The target was the beta-ketoacyl synthase N-terminal domain-containing protein from Burkholderia.

Target sequence: MTRARSLDYATDHALDCIDARESSTANHAELPADIRGGAKQADPAVWPVLDTVWRLYSEHRARLDPHLEHVGMIHYGSAFPKRAARQVIDDVARSGRVSPLTFIHANAGAALSICCTRFGFRGPTLNLTMAAADAGRFADIAAARWLERGDARYLFVVAAEFDANEGVTAKTTLYARAACVAD

Starting minibinder sequence: MEDEKELVLVFISKGPGGNPSITFTEFPDITKEEALEIAKDQVKEWEKANGKKISEDQWELIEELIEAFS

Modelled complex:
């Protein structure tokens, strides 16, 4: 079972689970050079996420490629550069401004950004850094809005967590909008 | 009402398809009011960097996410 936790009940009925992959910093597959390009200096969590999304995209390319403007991503999990995020908060309190460099370092959405750039996903994105118990509610708010507007046809949902070996484990599930709603 | 220690910080960056990309972060010692002010500042920076105005619908999503956190 590669899907540890699904979206909320209402959203689950609107989406079909198509496939899932898991990867970790200890065990992720060697990525092709053209895929791993600019990601080498990124946060260690990026590699397992990129590996899972690459494998899912590769397996399902035929169904995804005609709809890239409607492929969205949600990323959640505990891996977050908290010190950089604290600096953003402190900078705002002190001067009312956020440094571009501080913002870049605090961006827990780097894995999403790299995946979307690499694979051409142009649908909506959301990164959630809260505990998994709370993430489903917020993911459901965004997913419900995207489904209502027609902004998403496919949705990658990535859970990235620190594991016991101080590495990162990523579990990614690919959903499609449920076809049964038509009947 | 008490201050909540695990509130949300919103980061907004350039997203695919010309949309803002939203990061919704649980972080201690930030209030809903502070989260909203940070989100407003992030929207201003995004609009400046992209030469676009955030849509009402995109802003409503940000507000809804902040309000749903408790």
């Amino acid at each position: 079972m590669t899907r540890a936790r699904s979206l909320d009940y209402a959203t689950d009925h609107a989406l079909d689970c198509i496939d899932a992959r898991e990867s970790s910093t200890a065990n992720h597959a060697e990525l092709p050079a053209d895929i791993r390009g600019g990601a080498k200096q990124a946060d260690p969590a990026v590699w397992p996420v990129l590996d899972t999304v690459w494998r899912l995209y590769s397996e399902h390319r035929a169904r995804l490629d005609p709809h890239l403007e409607h492929v969205g991503m949600i990323h959640y999990g505990s891996a977050f550069p908290k010190r950089a995020a604290r600096q953003v908060i402190d900078d705002v309190a002190r001067s009312g401004r956020v440094s571009p460099l501080t913002f870049i370092h605090a961006n827990a959405g780097a894995a999403l950004s790299i995946c979307c750039t690499r694979f051409g996903f142009r649908g909506p994105t959301l990164n959630l850094t809260m505990a998994a118990a709370d993430a489903g509610r917020f993911a459901d708010i965004a997913a419900a809005r995207w489904l209502e507007r027609g902004d998403a046809r496919y949705l990658f949902v990535v859970a990235a967590e620190f594991d016991a070996n101080e590495g990162v484990t990523a579990k990614t599930t690919l959903y499609a909008r449920a076809a049964c709603v038509a009947d | 009402m008490e201050d909540e220690k695990e509130l949300v910080l919103v980061f907004i960056s350039k997203g695919p398809g010309g949309n803002p990309s939203i990061t919704f972060t649980e972080f201690p010692d930030i209030t809903k009011e502070e989260a909203l002010e940070i989100a407003k500042d992030q929207v201003k920076e995004w609009e400046k960097a992209n030469g676009k105005k955030i849509s009402e619908d995109q802003w409503e999503l940000i507000e809804e996410l902040i309000e749903a956190f408790s």

All the structures and binding effects described here came from a predictive model, and none was measured at the bench.

The first design combined V8R, I38L and L61Y, and it scored far below the starting binder. The model could no longer place it on the target with confidence. Binder Leu61, in the second helix, had packed against target Ala142 and Arg145, whereas Val8 and Ile38 had no consistent target contacts. Tyrosine may have been too bulky for that site, or arginine may have disturbed the binder's first strand, but the effects could not be separated.

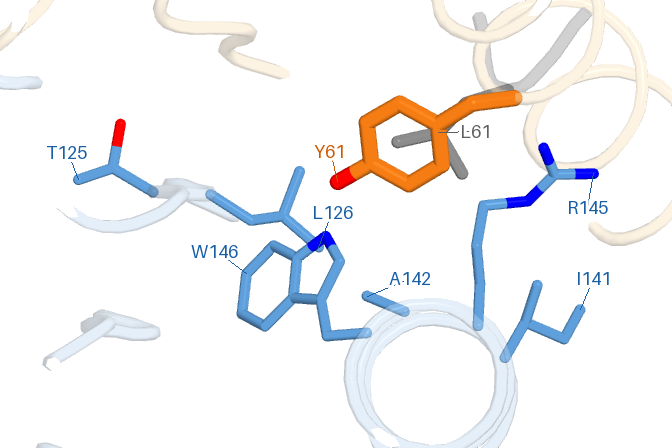
L61Y is shown near target Ile141, Ala142, Arg145 and Trp146, with the old side chain gray, the new one orange and target residues blue. The close-ups each come from a single predicted structure, whose polar contacts are dashed; only those that persist from model to model count as bonds in the text.

Q42L, made alone on the starting binder, was predicted to impair binding. Gln42, in the binder's first helix, had only grazed target Val98 and Phe103. Leucine might seem suited to such hydrophobic neighbors, yet no reliable pose emerged, and the faint original contacts did not explain why.

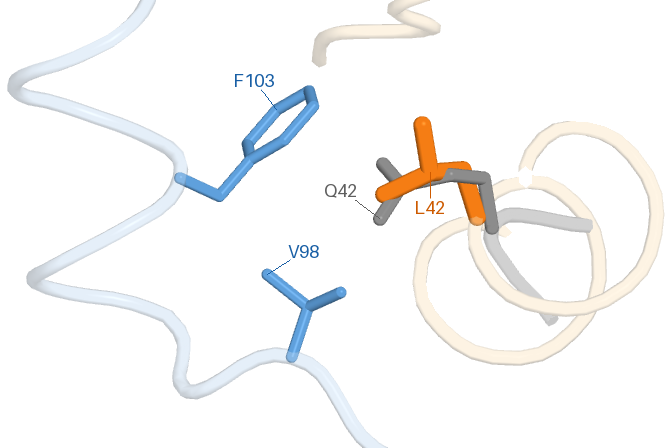
Q42L is shown with target Val98 and Phe103.

With I12V, F27L and F69I together, the design scored about level with the start. Binder Phe27, on the second strand, had lain against target Ala85, Arg86 and Ile89, and leucine kept only Ile89. Binder Ile69 still packed on target Phe138, while Val12 gave up a marginal contact with target Phe103, which binder Phe11 also left. Smaller hydrophobic side chains thus seemed tolerable here, though the design was not kept.

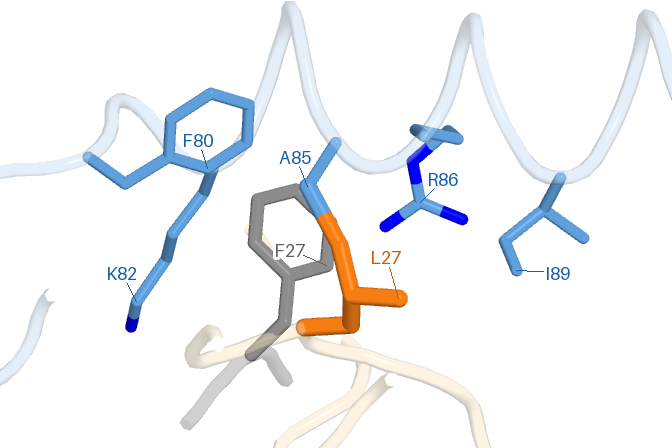
F27L is shown with target Phe80, Lys82, Ala85, Arg86 and Ile89.

S70D was expected neither to help nor to hurt. The binder's terminal serine had no steady partner, and aspartate only brushed target Arg137. The charges were complementary, but no salt bridge formed, perhaps because a chain end is too mobile to hold one.

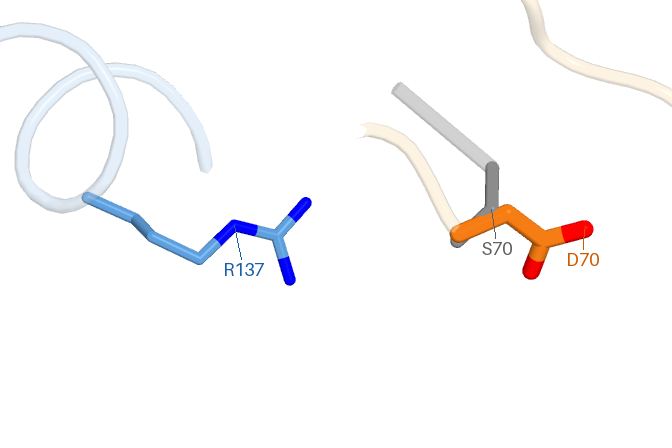
S70D is shown with target Arg137.

The design carrying V8K and P16D was expected to be a weaker binder than the start. Its position on the target became uncertain. Binder Pro16, in the loop between the two strands, had packed against target Cys116 and Thr125, and aspartate replaced that rigid, nonpolar ring with a charge. Position 8 had also become positive again, as in the first design, so either substitution could have been responsible.

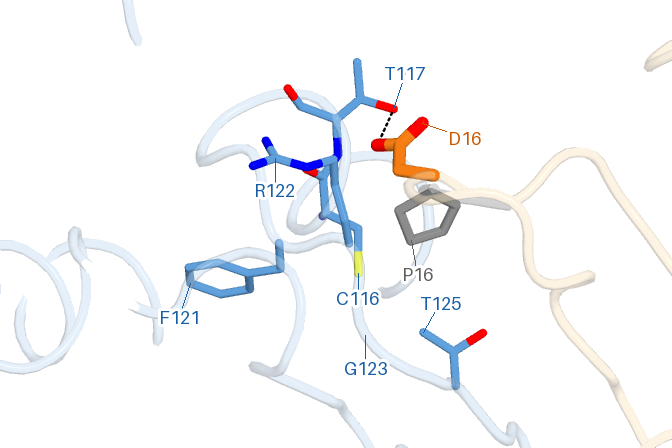
P16D is shown with target Cys116, Thr117, Phe121, Arg122, Gly123 and Thr125.

S13L left predicted binding essentially unchanged. Ser13, on the binder's first strand, had made glancing contact with target Phe103 and Asn107, whereas leucine packed on His105 and the pose shifted. Binder Val8 reached target Met130, but binder Phe11 lost target Val88 and Phe103, and binder Pro16 lost target Thr125. The gains and losses apparently canceled.

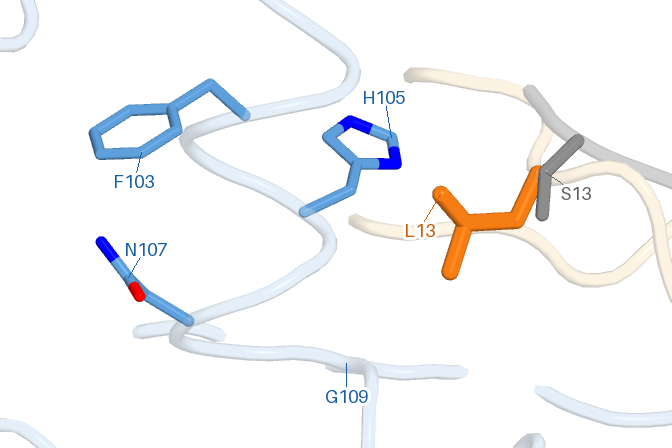
S13L is shown with target Phe103, His105, Asn107 and Gly109.

For I38V, the prediction was again much the same as for the starting binder. Neither side chain made steady contact with the target from this spot in the first helix, so removing a methyl group probably mattered little.

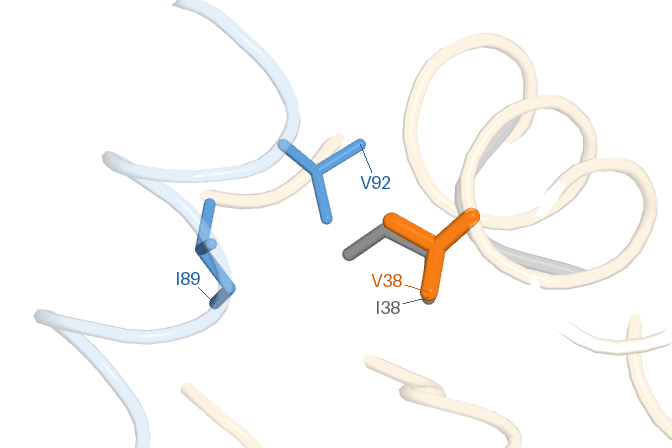
I38V is shown with target Ile89 and Val92.

F27L on its own scored about even with the start, which remained the best design so far. Leucine held on to target Ala85 and Ile89 but lost Arg86, which instead hydrogen-bonded to the backbone of binder Asp29. This patch on a target helix seemed to accept an aliphatic side chain as readily as a ring.

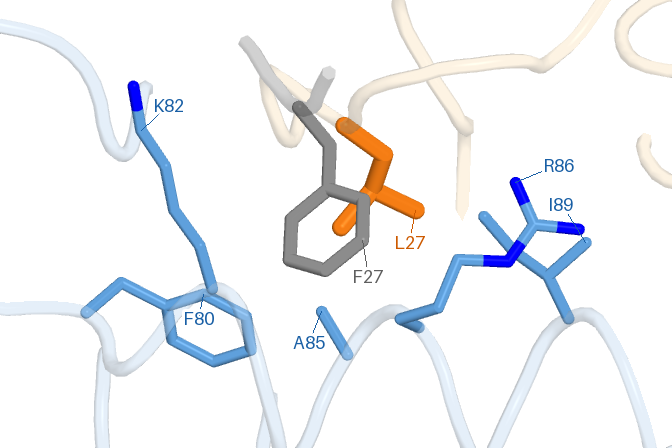
The single substitution F27L is shown with target Phe80, Lys82, Ala85, Arg86 and Ile89.

N19R and S21N together were predicted to improve binding. Both lay on the binder's second strand, which paired with the target strand containing Asn127 and Thr129. Binder Asn19 had hardly reached target Arg122, but the longer arginine hydrogen-bonded to its backbone and lay along Gly123 and Pro124. Binder Asn21 kept the serine's hydrogen bond to target Thr125 and added one to Asn127, as an amide able to both donate and accept can do. Either or both may have supplied the gain, and this became the best design so far.

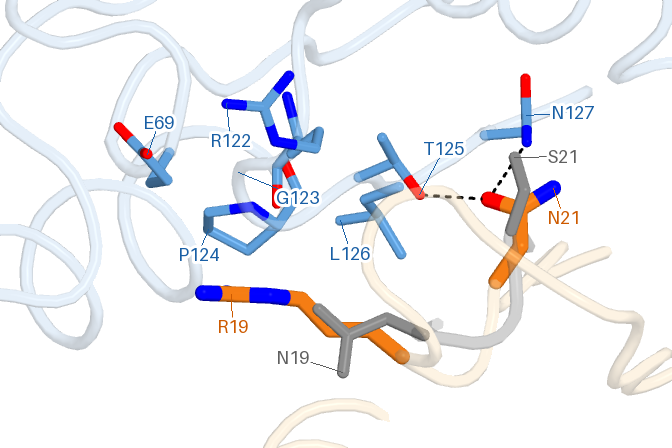
N19R and S21N are shown with target Glu69 and the stretch from Arg122 to Asn127.

Adding G17Y, I22P and E26K gave a design that scored above that one. In the binder's loop, Gly17 had scarcely touched target Arg122, whereas tyrosine packed on Thr117, Gly120, Phe121 and Arg122 and hydrogen-bonded to the Thr117 backbone. Binder Pro22 lost the isoleucine's packing on target Leu126 but preserved the backbone pairing with Asn127, presumably through its carbonyl, since proline has no amide hydrogen. Binder Glu26 had sat near the like-charged target Asp134 in the starting complex, and lysine now formed a salt bridge with it while packing on Met130. The added surface and the charge reversal were both plausible causes, though neither was tested alone. All three substitutions were carried forward.

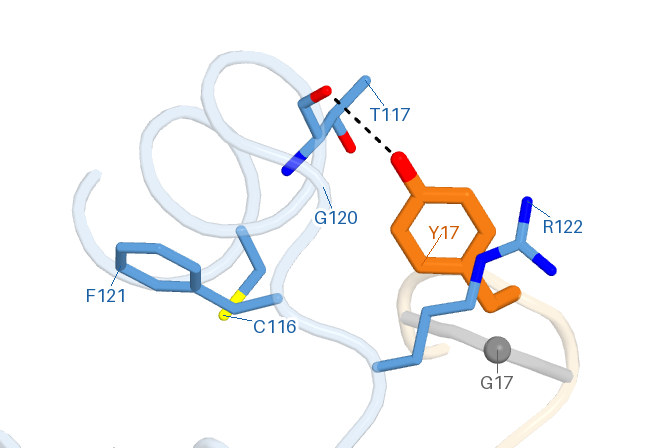
G17Y is shown with target Cys116, Thr117, Gly120, Phe121 and Arg122, with the old binder laid onto the new pose.

The combination of I12T, K26R and D41L was expected to hurt binding badly relative to the best design so far. Binder Arg26 retained the salt bridge to target Asp134 but lost the packing on Met130. Binder Leu41 packed on target Val92, and Thr12 just skimmed target Phe103 and Ala106. Elsewhere, binder Asn21 lost its hydrogen bond to target Asn127, and binder Tyr17 switched its bond from the backbone of target Thr117 to that of Cys116. These modest changes did not readily account for so large a drop, and the design was set aside.

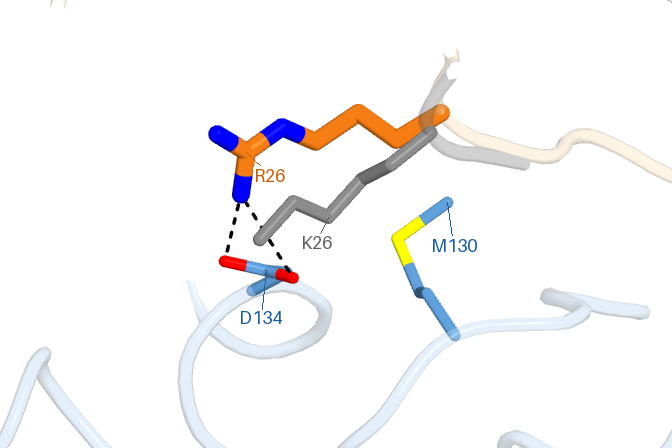
K26R is shown with target Met130 and Asp134.

G15L produced what was expected to be a stronger binder than the best design so far. Gly15, at the end of the binder's first strand, had no steady target contact, while leucine packed against target Ser113. Binder Pro16 moved from target Ser113 and Cys116 to Thr117, and binder Arg19 regained a contact with target Pro124, although binder Tyr17 lost its hydrogen bond to target Thr117. Leucine probably filled space beside the target helix and may also have stiffened the turn. As the only substitution, it could be credited with the gain, and it was kept.

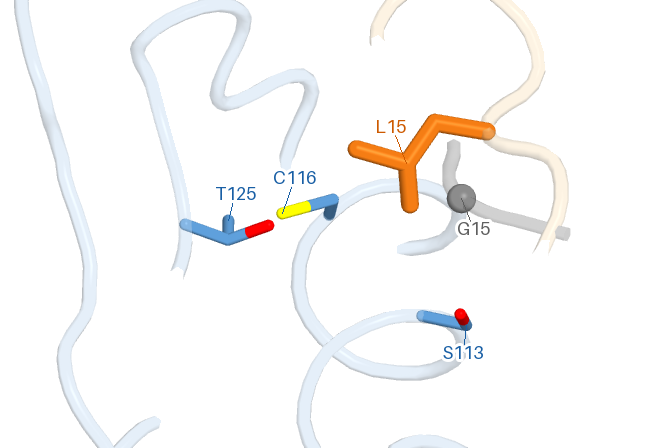
G15L is shown with target Ser113, Cys116 and Thr125.

R19Y, T25L and E64D, introduced into that design, were predicted to impair binding severely. The model found no dependable arrangement for the complex. Binder Arg19 had bonded to the backbone of target Arg122, Thr25 had hydrogen-bonded to target Thr129, and Glu64 had packed on target Ile141 while forming a salt bridge with Arg145. Tyrosine lacks arginine's flexible donor group, leucine has no hydroxyl, and aspartate has a shorter reach, so any of the three could have contributed.

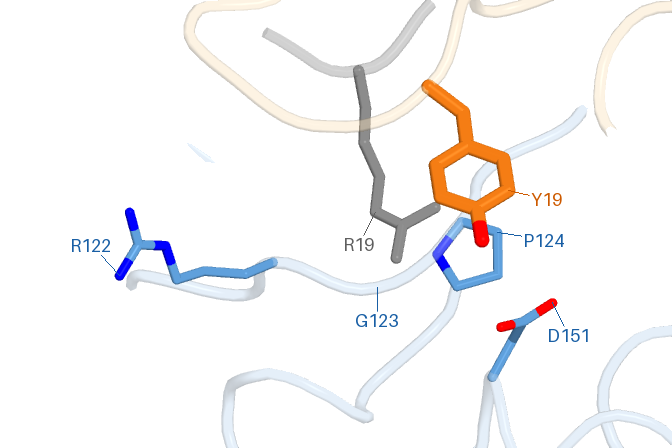
R19Y is shown with target Arg122, Gly123, Pro124 and Asp151, with the variant laid onto the earlier design's pose.

F69W scored on a par with the best design so far and was not adopted. Near the end of the binder's second helix, tryptophan packed on target Phe138 just as phenylalanine had. Since isoleucine had also made this contact, the position appeared to accept hydrophobic side chains of varied size.

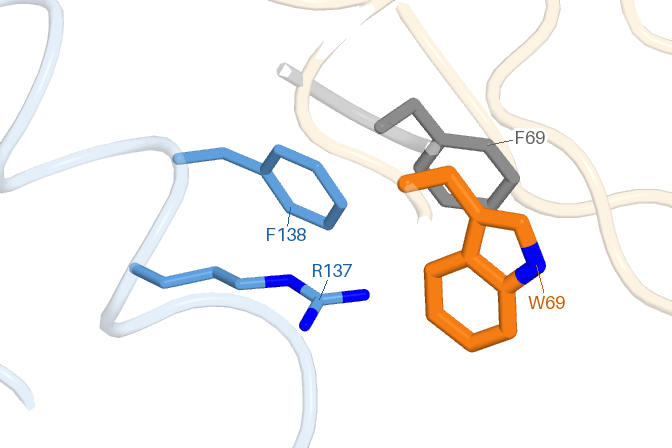
F69W is shown with target Arg137 and Phe138.

The design with L65I scored below the best design so far. Binder Leu65 had packed against target Leu126, Phe138 and Ile141, and isoleucine no longer reached Ile141. Binder Thr25 also lost its hydrogen bond to the backbone of target Thr129, although binder Phe11 picked up target Val88. The two side chains are the same size, so the likely cause was shape: isoleucine branches closer to the backbone and is less at home in a helix.

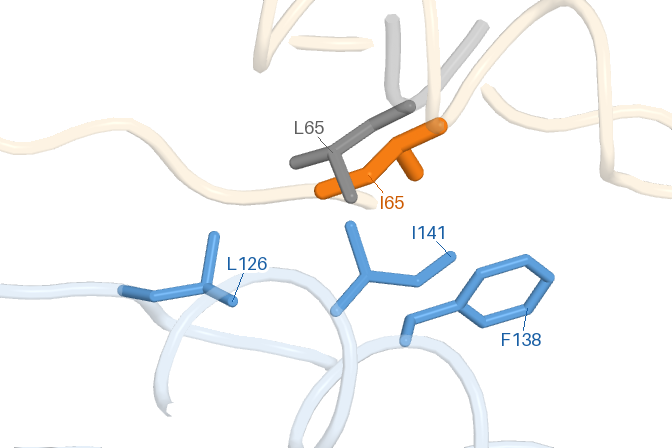
L65I is shown with target Leu126, Phe138 and Ile141.

The best design overall carried G15L, G17Y, N19R, S21N, I22P and E26K. It scored far above the start, and its interface was predicted with confidence.

Final sequence: MEDEKELVLVFISKLPYGRPNPTFTKFPDITKEEALEIAKDQVKEWEKANGKKISEDQWELIEELIEAFS

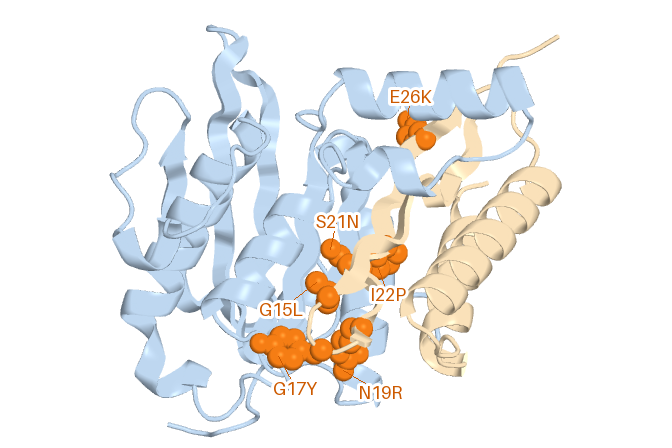
The whole final complex is shown with the target pale blue, the binder pale orange and the side chains that differ from the start as orange spheres.

For this target, the predictions favored a binder that paired its backbone at positions 22 and 24 with target Asn127 and Thr129, supported by hydrogen-bonding side chains at Asn21, Thr23 and Thr25. Around the preceding turn, they favored a leucine at 15 against target Ser113, in a design that also had an aromatic at 17 and a long hydrogen-bond donor at 19 against the target's Gly120 to Pro124 loop. At the strand's other end, binder Lys26 complemented target Asp134 and Met130. The binder's second helix supplied Leu61 and Leu65 to the patch around target Phe138, Ile141 and Ala142, with acidic Asp57, Glu60 and Glu64 facing target Arg149 and Arg145. Binder positions 27 and 69 accepted several hydrophobic shapes.

The clearest substitutions to avoid were L65I and Q42L, each predicted to hurt on its own. Charges at binder positions 8 or 16, tyrosine at 61, changes to the polar contacts at 19, 25 and 64, and the set of I12T, K26R and D41L were also disfavored, but only in combinations that left the individual cause uncertain.